# A minibinder against a HIT domain-containing protein, replacement by replacement

The target is a HIT domain-containing protein from Auchenorrhyncha; the binder is a 63-residue minibinder.

Target sequence: MAGWKFSLLNSMKDPELVVKSDDQIVIMKDKYPKAKFHYLVLPKDDISSINSLDTSHLTVLKYMDEQARKFIHNHYEDVVFWLGYHARPSLQRLHLHLISDDFQGSGLKTAKHWNSYTTHFFLPSSKIIDDLEKFGSVRLPDDDKCNEYLKSKLRCHKCSLCPPNMPALKKHLETHS
Starting binder sequence: MRFAGGTDVDDEEEAEAFFRALLARGYDDPEAVERPIQMSFYRLSEATRERLIEIYLRVRRER

The two are predicted to dock like this:
């Protein structure tokens, strides 16, 4: 059936992927990492996606953000992470991405993968929390805008270079490490 | 890398260190630095964001 959409529920219980668990959240490795270090933070509460969020979720969202930052602090010294959500996730159970900014992961294969992290398709954790506090709801791009972001011309996330294809981008990213 | 929000003296020294580290990692484009600013600084006002960009530009110029 459509069991793949719920694969994170099984992954959250997999001791080979789980790196931290408490009564509220799980931190686990992404099975298809797009960077050297790629983790997901998930609530144990049954929150299906970013579309389900309202102000009742502020406490758990702040906890996820705080625990993500603490995890990074405790395990890494000189690694820059991006913390955020995809505007239109494909997998169920809300999941916060913690991804190192090298993007040197074996799972990074397509322009769509790249654009999903490096355009406004990737919503900072702080933005989600701010939206709920200020407006009572998360302000998400609509489907047309999401499609536009995912089809964006490739652009380096650190400098002004616009590589013509994924192999060129990957070669260029090596110059930043 | 961890940063506290704010604009006092201690926060400014942390911002300088943050931007030196980013520049060493290749964040050479002022437009590109917006993303790590959003990731690292909580509850960012427009004035604070502009101040952080000014600090980035100064640090970039001085390297």
């Amino acid at each position: 059936m459509a069991g793949w959409k719920f694969s994170l529920l099984n992954s959250m219980k997999d001791p080979e992927l789980v790196v931290k668990s408490d009564d509220q959240i799980v931190i686990m490795k992404d099975k298809y990492p797009k960077a050297k270090f790629h983790y997901l933070v998930l609530p144990k509460d049954d929150i299906s996606s970013i579309n389900s969020l309202d102000t009742s979720h502020l406490t758990v969202l702040k906890y996820m953000d705080e625990q993500a930052r603490k995890f990074i602090h405790n395990h890494y010294e000189d690694v820059v992470f991006w913390l955020g959500y995809h505007a239109r996730p494909s997998l169920q159970r809300l999941h916060l991405h913690l991804i190192s900014d090298d993007f040197q992961g074996s799972g990074l294969k397509t322009a769509k993968h790249w654009n999903s992290y490096t355009t406004h398709f990737f919503l900072p954790s702080s933005k989600i929390i701010d939206d709920l506090e200020k407006f009572g709801s998360v302000r998400l791009p609509d489907d047309d805008k999401c499609n536009e972001y995912l089809k964006s011309k490739l652009r380096c996330h650190k400098c002004s270079l616009c590589p013509p294809n994924m192999p060129a981008l990957k070669k260029h990213l090596e110059t930043h490490s | 890398m961890r940063f506290a929000g704010g604009t006092d003296v201690d926060d400014e020294e942390e911002a300088e260190a943050f931007f030196r580290a980013l520049l060493a990692r290749g964040y050479d484009d002022p437009e590109a630095v917006e993303r790590p600013i959003q990731m690292s600084f909580y509850r960012l006002s427009e004035a604070t964001r502009e101040r952080l960009i000014e600090i980035y530009l100064r640090v970039r110029r001085e390297r």

Every structure and outcome here is computed, and none has been tested in the laboratory.

## The site and the starting interface

The target offers three neighbouring surfaces. At its centre, strands present a largely nonpolar patch that includes Trp82, Leu83, Phe122 and Pro124. To one side lie loops with Asp78, Val80, Asp101 and Lys158. To the other are helices carrying Lys62, Asp65, Arg69, Asp130 and Glu133.

In the starting binder, Met39 sits on the central patch. Arg35 lies against Trp82 and hydrogen-bonds to the backbone of target Tyr117 and Thr119. Arg25, Tyr27, Asp28 and Asp29 meet the loops, while Tyr42 and Arg43 face the helices.

Each variant below starts from the template, the best design so far, and replaces it only if the prediction improves.

## Arg25 to Lys, Tyr27 to Asp, Arg35 to Gln

This variant is predicted to bind much more weakly, and the template stays. The model no longer places the binder reliably, so the new contacts cannot be read. In the template, Tyr27 hydrogen-bonds to target Trp82 and Asp101 and packs against Asp101 and Lys158. Asp27 would put a negative charge near that of Asp101, a likely problem, though the three replacements cannot be separated.

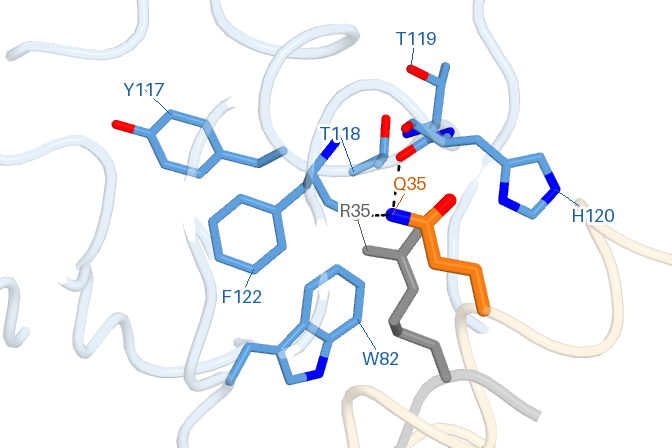
Arg35 to Gln (old side chain gray, new one orange), with the target's Trp82, Tyr117 and Thr119 among the residues in blue. Throughout, dashed lines are the polar contacts of just the one model drawn; some don't hold up in repeat predictions, and the text doesn't count them.

## Leu22 to Ile, Asp28 to Trp, Ala32 to Pro, Arg43 to Tyr

The modelled interface deteriorates badly, again without a dependable pose, and the template is kept. Leu22 only grazes target Val80, but Ala32 rests on Lys158 from within a helix, and Arg43 forms a salt bridge with Glu133. Proline often disrupts helices, so Pro32 may contribute; Tyr43 also gives up the positive charge.

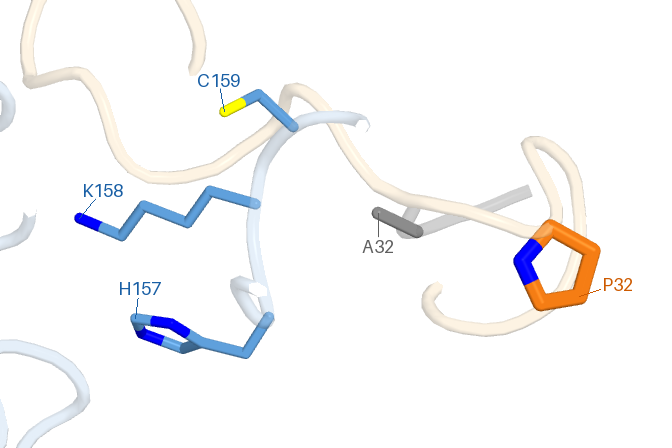
Ala32 to Pro, laid onto the earlier design's pose, near the target's His157, Lys158 and Cys159.

## Arg25 to Gln, Asp28 to Asn, Asp29 to Glu, Arg35 to Lys

The predicted effect is strongly negative, and this time the contacts are readable. Gln25 keeps its backbone hydrogen bond to target Lys158 but loses the side-chain bond to the backbone of Asp78 and the packing on Val80. Asn28 retains its backbone pairing with Lys158; Glu29 does not. Lys35 still packs on Trp82, without the bonds to Tyr117 and Thr119. Positive charge alone therefore seems insufficient at position 35, where arginine can form more hydrogen bonds. The template is unchanged.

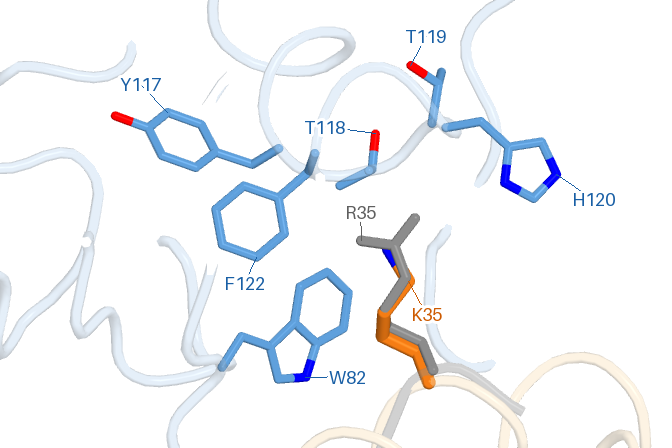
Arg35 to Lys, with the target's Trp82, Tyr117 and Thr119.

## Arg25 to Thr, Arg43 to Val

Predicted binding weakens greatly, the pose becomes unreliable, and the template stands. Both replacements remove a long, positively charged side chain: one reaches the backbone of target Asp78, the other pairs with Glu133. Losing these polar contacts is a plausible cause, but the pair cannot be split.

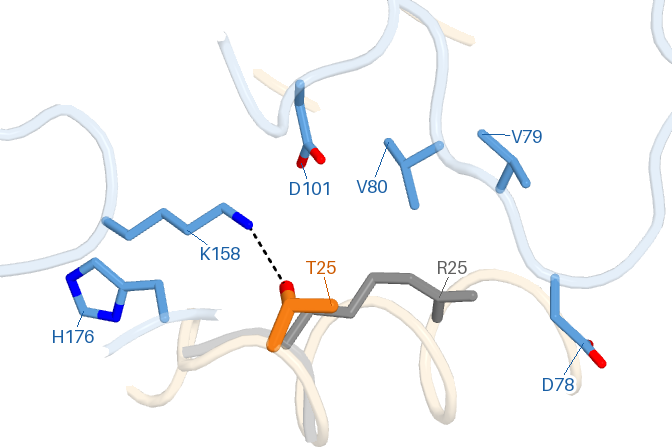
Arg25 to Thr, with the target's Asp78, Val80 and Lys158.

## Arg2 to Tyr, Gly26 to Met, Arg43 to Lys

The modelled interface is far worse, with no trustworthy placement, so nothing is carried forward. Arg2 has no lasting target contact in the template, and Gly26 makes only slight contact with Lys158, Cys159 and His176. Met26 would add bulk at this close approach, which may be hard to accommodate. Lys43 keeps the charge of arginine, yet does not rescue the variant.

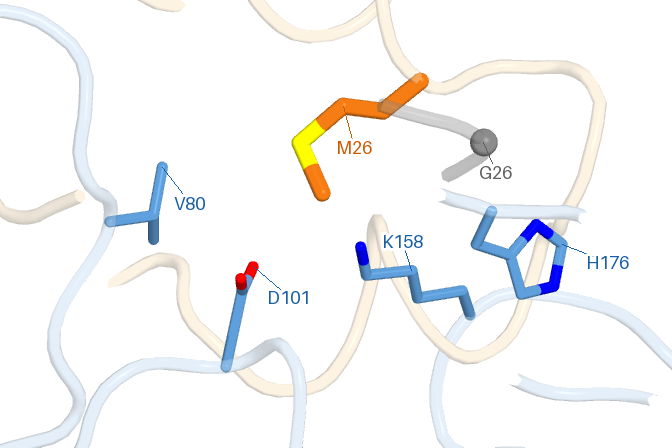
Gly26 to Met, laid onto the earlier design's pose, near the target's Lys158 and His176.

## Val9 to Ile, Met39 to Phe

The modelled interface improves, and this variant becomes the template. Position 9 touches nothing on the target before or after. Phe39 keeps the contacts of Met39: packing on Trp82, Leu83, Phe122 and Pro124, and a backbone hydrogen bond to Arg69. An aromatic ring may simply suit this partly aromatic patch better. Elsewhere, Met1 and Arg2 gain hydrogen bonds to target Asp78 and His73, so the gain cannot be pinned on Phe39 alone.

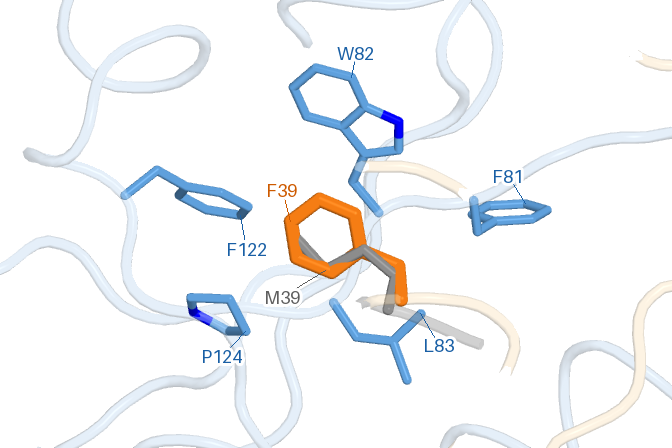
Met39 to Phe, with the target's Trp82, Leu83, Phe122 and Pro124.

## Leu22 to Val, Tyr42 to His, Arg43 to Lys

Binding is predicted to be weaker, and the template holds. Tyr42 packs on target Asp65 and Arg69, whereas His42 makes only passing contact with them. Arg43, now bridging to both Asp130 and Glu133, gives way to a lysine with no stable contact. The smaller His42 ring and the lost salt bridges are both likely contributors; Val22 also loses the marginal touch on Val80.

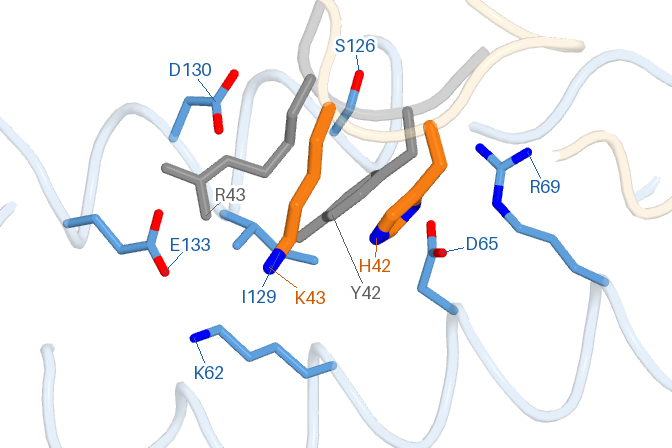
Tyr42 to His and Arg43 to Lys, with the target's Asp65, Arg69, Asp130 and Glu133.

## Asp28 to Glu, Phe39 to Leu, Tyr42 to His

The predicted effect is heavily negative, so Phe39 and its neighbours remain in the template. Glu28 preserves the backbone pairing with target Lys158. Leu39 still packs on Trp82, Phe122 and Pro124 and gains a backbone pairing with Leu83, but His42 again loosens its hold on Asp65 and Arg69. Tyr27 and Arg35 also lose contacts with Trp82. Leucine is nonpolar but lacks the aromatic ring, which may matter here.

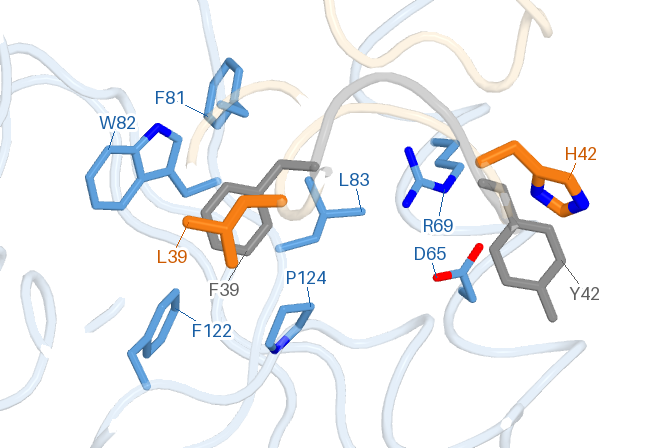
Phe39 to Leu and Tyr42 to His, with the target's Asp65, Arg69, Trp82 and Phe122.

## Tyr27 to Ser, Arg43 to Ser

This variant is predicted to bind far more weakly, without a pose that can be trusted; the template is retained. Ser27 keeps a hydroxyl but not the ring that packs on target Asp101 and Lys158. Ser43 has no charge to pair with Asp130 and Glu133. Either loss could matter, and the test does not distinguish them.

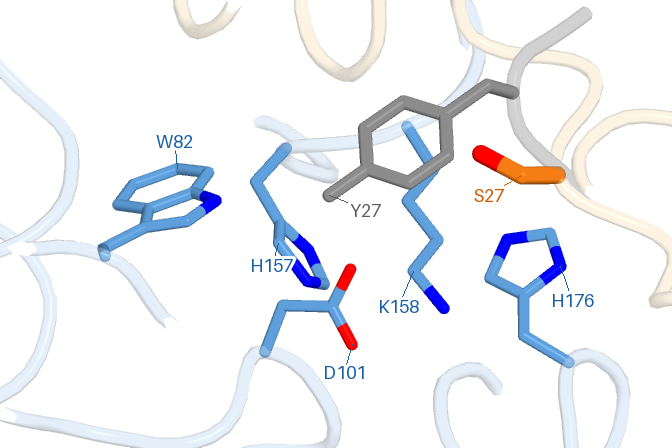
Tyr27 to Ser, laid onto the earlier design's pose, near the target's Trp82, Asp101 and Lys158.

## Arg35 to Gln, Phe39 to Tyr, Arg43 to Gly

The modelled interface deteriorates, and the template does not change. Gln35 still packs on target Trp82 but loses the hydrogen bonds to the strand and loop backbone. Tyr39 shifts from Trp82, Phe122 and Pro124 towards Ile72, Val80 and Phe81, perhaps because its added hydroxyl is poorly suited to the nonpolar patch. Gly43 has no side chain to reach the acidic residues.

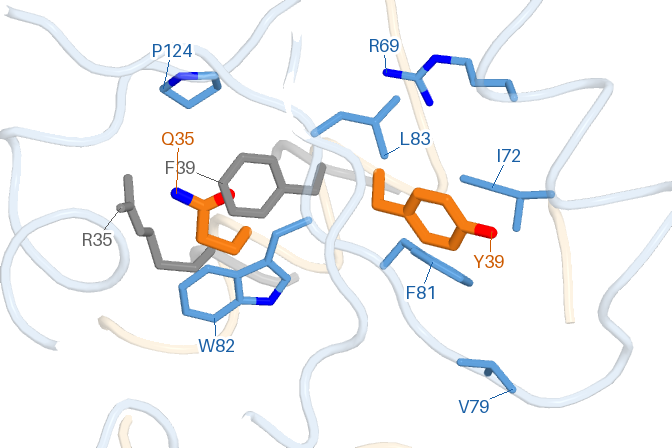
Arg35 to Gln and Phe39 to Tyr, with the target's Ile72, Phe81, Trp82 and Leu83.

## Tyr27 to Val, Gln38 to Tyr, Phe39 to Glu

Predicted binding falls sharply, the binder's placement is uncertain, and the template stays in force. Val27 cannot make the side-chain hydrogen bonds of Tyr27, and Gln38 gives up its place against target Pro124 to a bulkier residue. Glu39 would bring a negative charge to the nonpolar patch, an unfavourable match and a likely part of the problem.

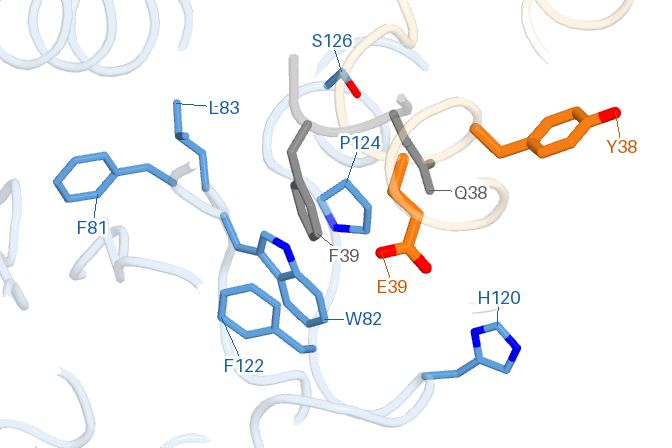
Gln38 to Tyr and Phe39 to Glu, laid onto the earlier design's pose, near the target's Trp82, Phe122 and Pro124.

## Phe3 to Leu, Asp28 to Thr, Pro36 to Val

The predicted effect is positive, and all three replacements enter the template. Leu3 loses the packing of Phe3 on target Asp78, Val79 and Val80, and the bonds from Met1 and Arg2 disappear. Thr28 keeps the backbone pairing with Lys158, while Val36 lightly touches Trp82 as well as Val80. Phe39 gains a backbone pairing with Leu83 and packing on Gly84, and Arg35 now packs on Thr118. These gains may outweigh the losses, but the contacts do not show which replacement is responsible.

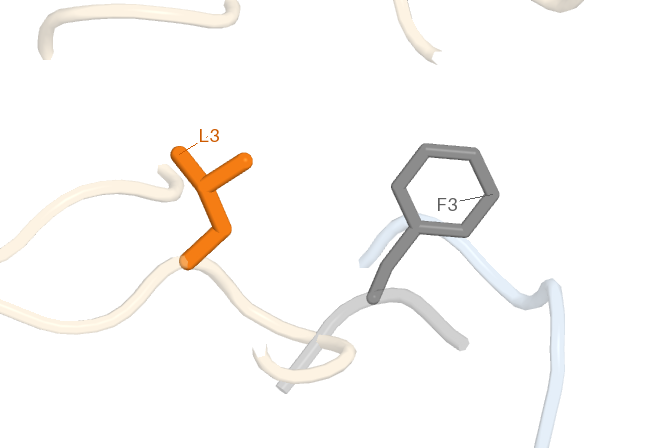
Phe3 to Leu, with the old binder laid onto the new pose and no target residue close enough to be drawn.

## Leu22 to Val, Asp29 to Met, Phe39 to Ile, Arg43 to Asp

The modelled interface is much worse, and the template is left alone. Met29 keeps its backbone pairing with target Lys158, but Ile39 retains only Trp82 and Pro124 from the broader packing of Phe39. Arg43 had bridged to Asp130 and Glu133 and packed on Ser126 and Ile129; Asp43 instead sits near the like charge of Asp130. That charge reversal is a probable contributor, alongside the reduced packing.

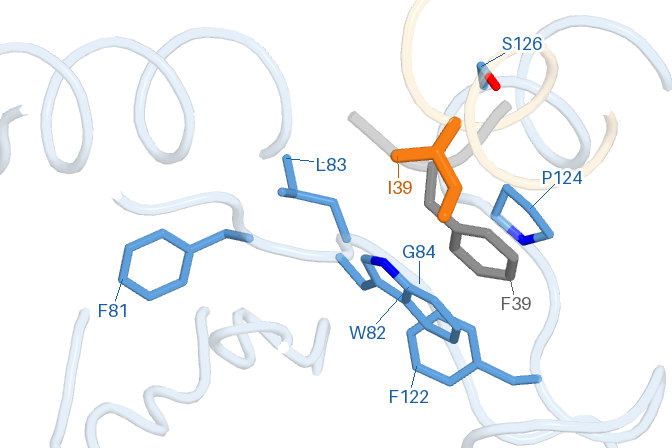
Phe39 to Ile, with the target's Trp82, Gly84, Phe122 and Pro124.

## Ala4 to Gly, Gly5 to Val, Ser40 to Thr, Arg49 to Ile

This variant is predicted to bind more tightly and becomes the new template. Val5 packs on target Arg69 and Ile72, where glycine had no side chain to offer; this added nonpolar contact may help. Thr40 preserves both hydrogen bonds of Ser40, to Arg69 and to the backbone of Phe81. Position 49 has no target contact in either design, and Gly4 loses only a faint touch on Val79. Arg2 and Leu3 gain bonds to the neighbouring loop, while Arg25 loses its salt bridge with Asp101.

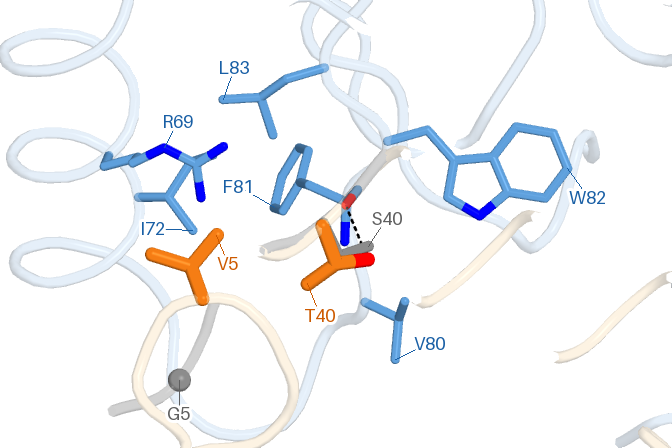
Gly5 to Val and Ser40 to Thr, with the target's Arg69, Ile72 and Phe81.

## Val5 to Asp, Tyr27 to Glu, Phe41 to Asp

The predicted effect is severely negative, no reliable pose remains, and the template is preserved. Val5 packs on target Arg69 and Ile72, Tyr27 bonds to Asp101, and Phe41 lightly touches Arg69 and Ser126. All three replacements introduce negative charge. For Glu27, repulsion from Asp101 is a reasonable suspicion, but its share cannot be isolated.

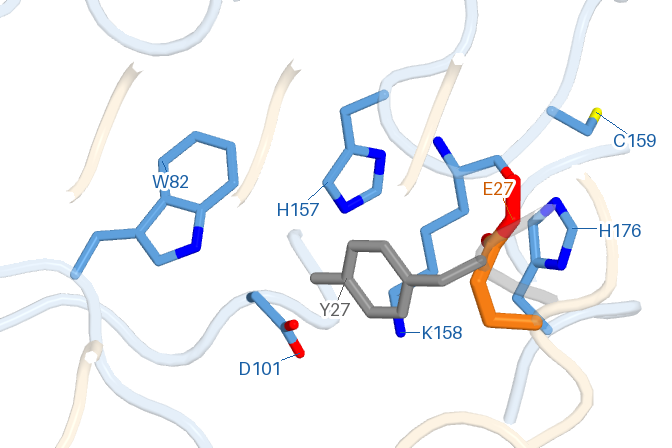
Tyr27 to Glu, with the target's Asp101, His157 and Lys158.

## Gly6 to Pro, Arg43 to Tyr

Computed binding is far weaker, and the template survives intact. Tyr43 still packs on target Ile129 but loses the salt bridges to Asp130 and Glu133 and the contacts with Ser126. A neutral side chain cannot replace those charge pairs, a likely reason for the decline. Pro6 also loses a slight contact with His73, so its contribution remains open.

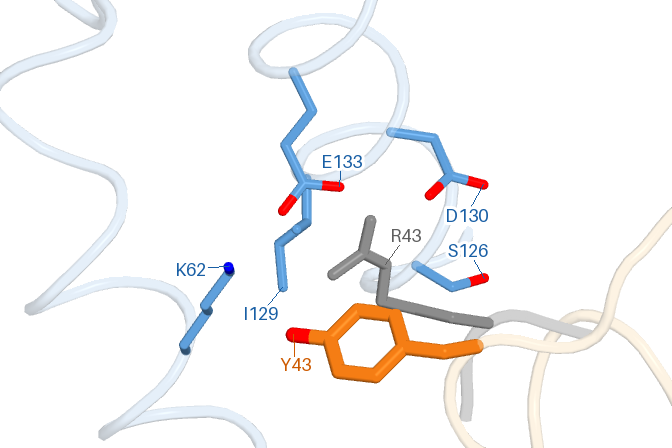
Arg43 to Tyr, with the target's Ser126, Ile129, Asp130 and Glu133.

## Val5 to Ile, Tyr27 to Trp, Glu31 to Arg, Tyr42 to Val

The modelled interface deteriorates markedly, and the template is not replaced. Ile5 keeps the packing of Val5. Trp27 even adds contacts with target Trp82 and His157, but loses the hydrogen bond to Asp101. Arg31 comes near the like charge of Arg155, Val42 no longer packs on Asp65, and Arg43 loses contacts with Ser126 and Ile129. Wider packing at position 27 evidently does not offset the combined changes, perhaps partly because that polar bond is gone.

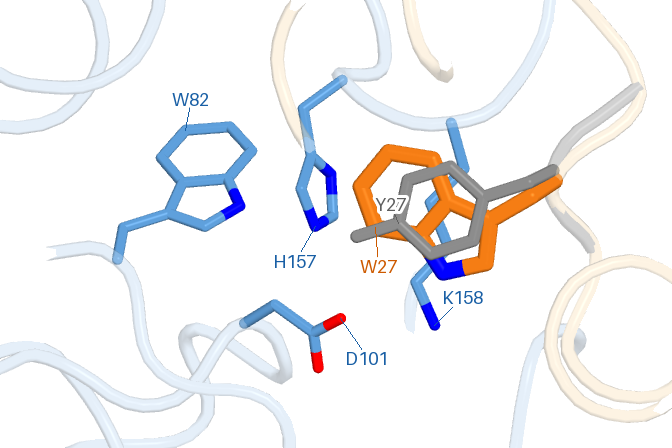
Tyr27 to Trp, with the target's Trp82, Asp101, His157 and Lys158.

## The final design

The best design overall is the variant that brought in Gly4, Val5, Thr40 and Ile49, on top of the earlier Ile9, Phe39, Leu3, Thr28 and Val36. It is predicted to bind far more tightly than the starting binder.

Final binder sequence: MRLGVGTDIDDEEEAEAFFRALLARGYTDPEAVERVIQFTFYRLSEATIERLIEIYLRVRRER

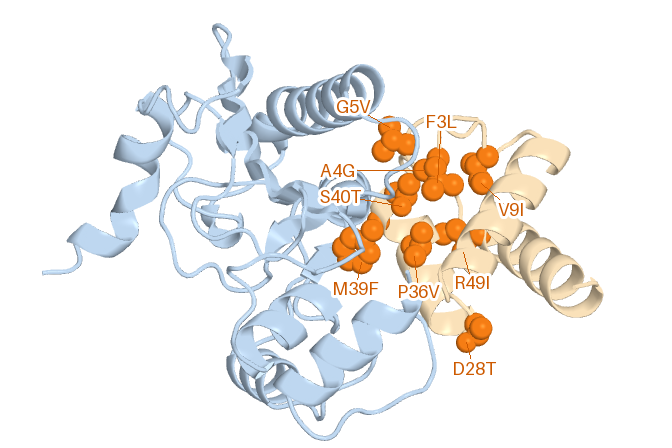
The whole final complex, with the target pale blue, the binder pale orange and the side chains that differ from the start shown as orange spheres.

## What this target wants from a binder

The predictions favor phenylalanine at binder position 39, against Trp82, Gly84, Phe122, Leu123 and Pro124. Leucine, isoleucine, tyrosine and glutamate all appear in weaker variants, though always beside other replacements. A large, nonpolar aromatic side chain is the best-supported choice, and charge there is best avoided.

Arginines frame this centre. Arg35 reaches the backbone of Tyr117 and Thr119, Arg25 that of Asp78, and Arg43 pairs with Asp130 and Glu133. No substitute tried at these positions accompanies an improvement, and lysine does not stand in for arginine at any of them.

Tyr27 combines packing on Lys158 with a hydrogen bond to Asp101; acidic, small, aliphatic and tryptophan replacements all occur in much weaker variants. Tyr42 is likewise favored over histidine or valine for packing beside Asp65 and Arg69. At position 5, a small nonpolar side chain suits Arg69 and Ile72.

Position 28 is more tolerant, since its backbone pairing with Lys158 persists with several side chains, and threonine belongs to an improved variant. The predictions also advise caution with proline at positions 6 and 32 and with bulk at position 26. Because every variant combines replacements, these remain preferences to test one at a time, not proven rules.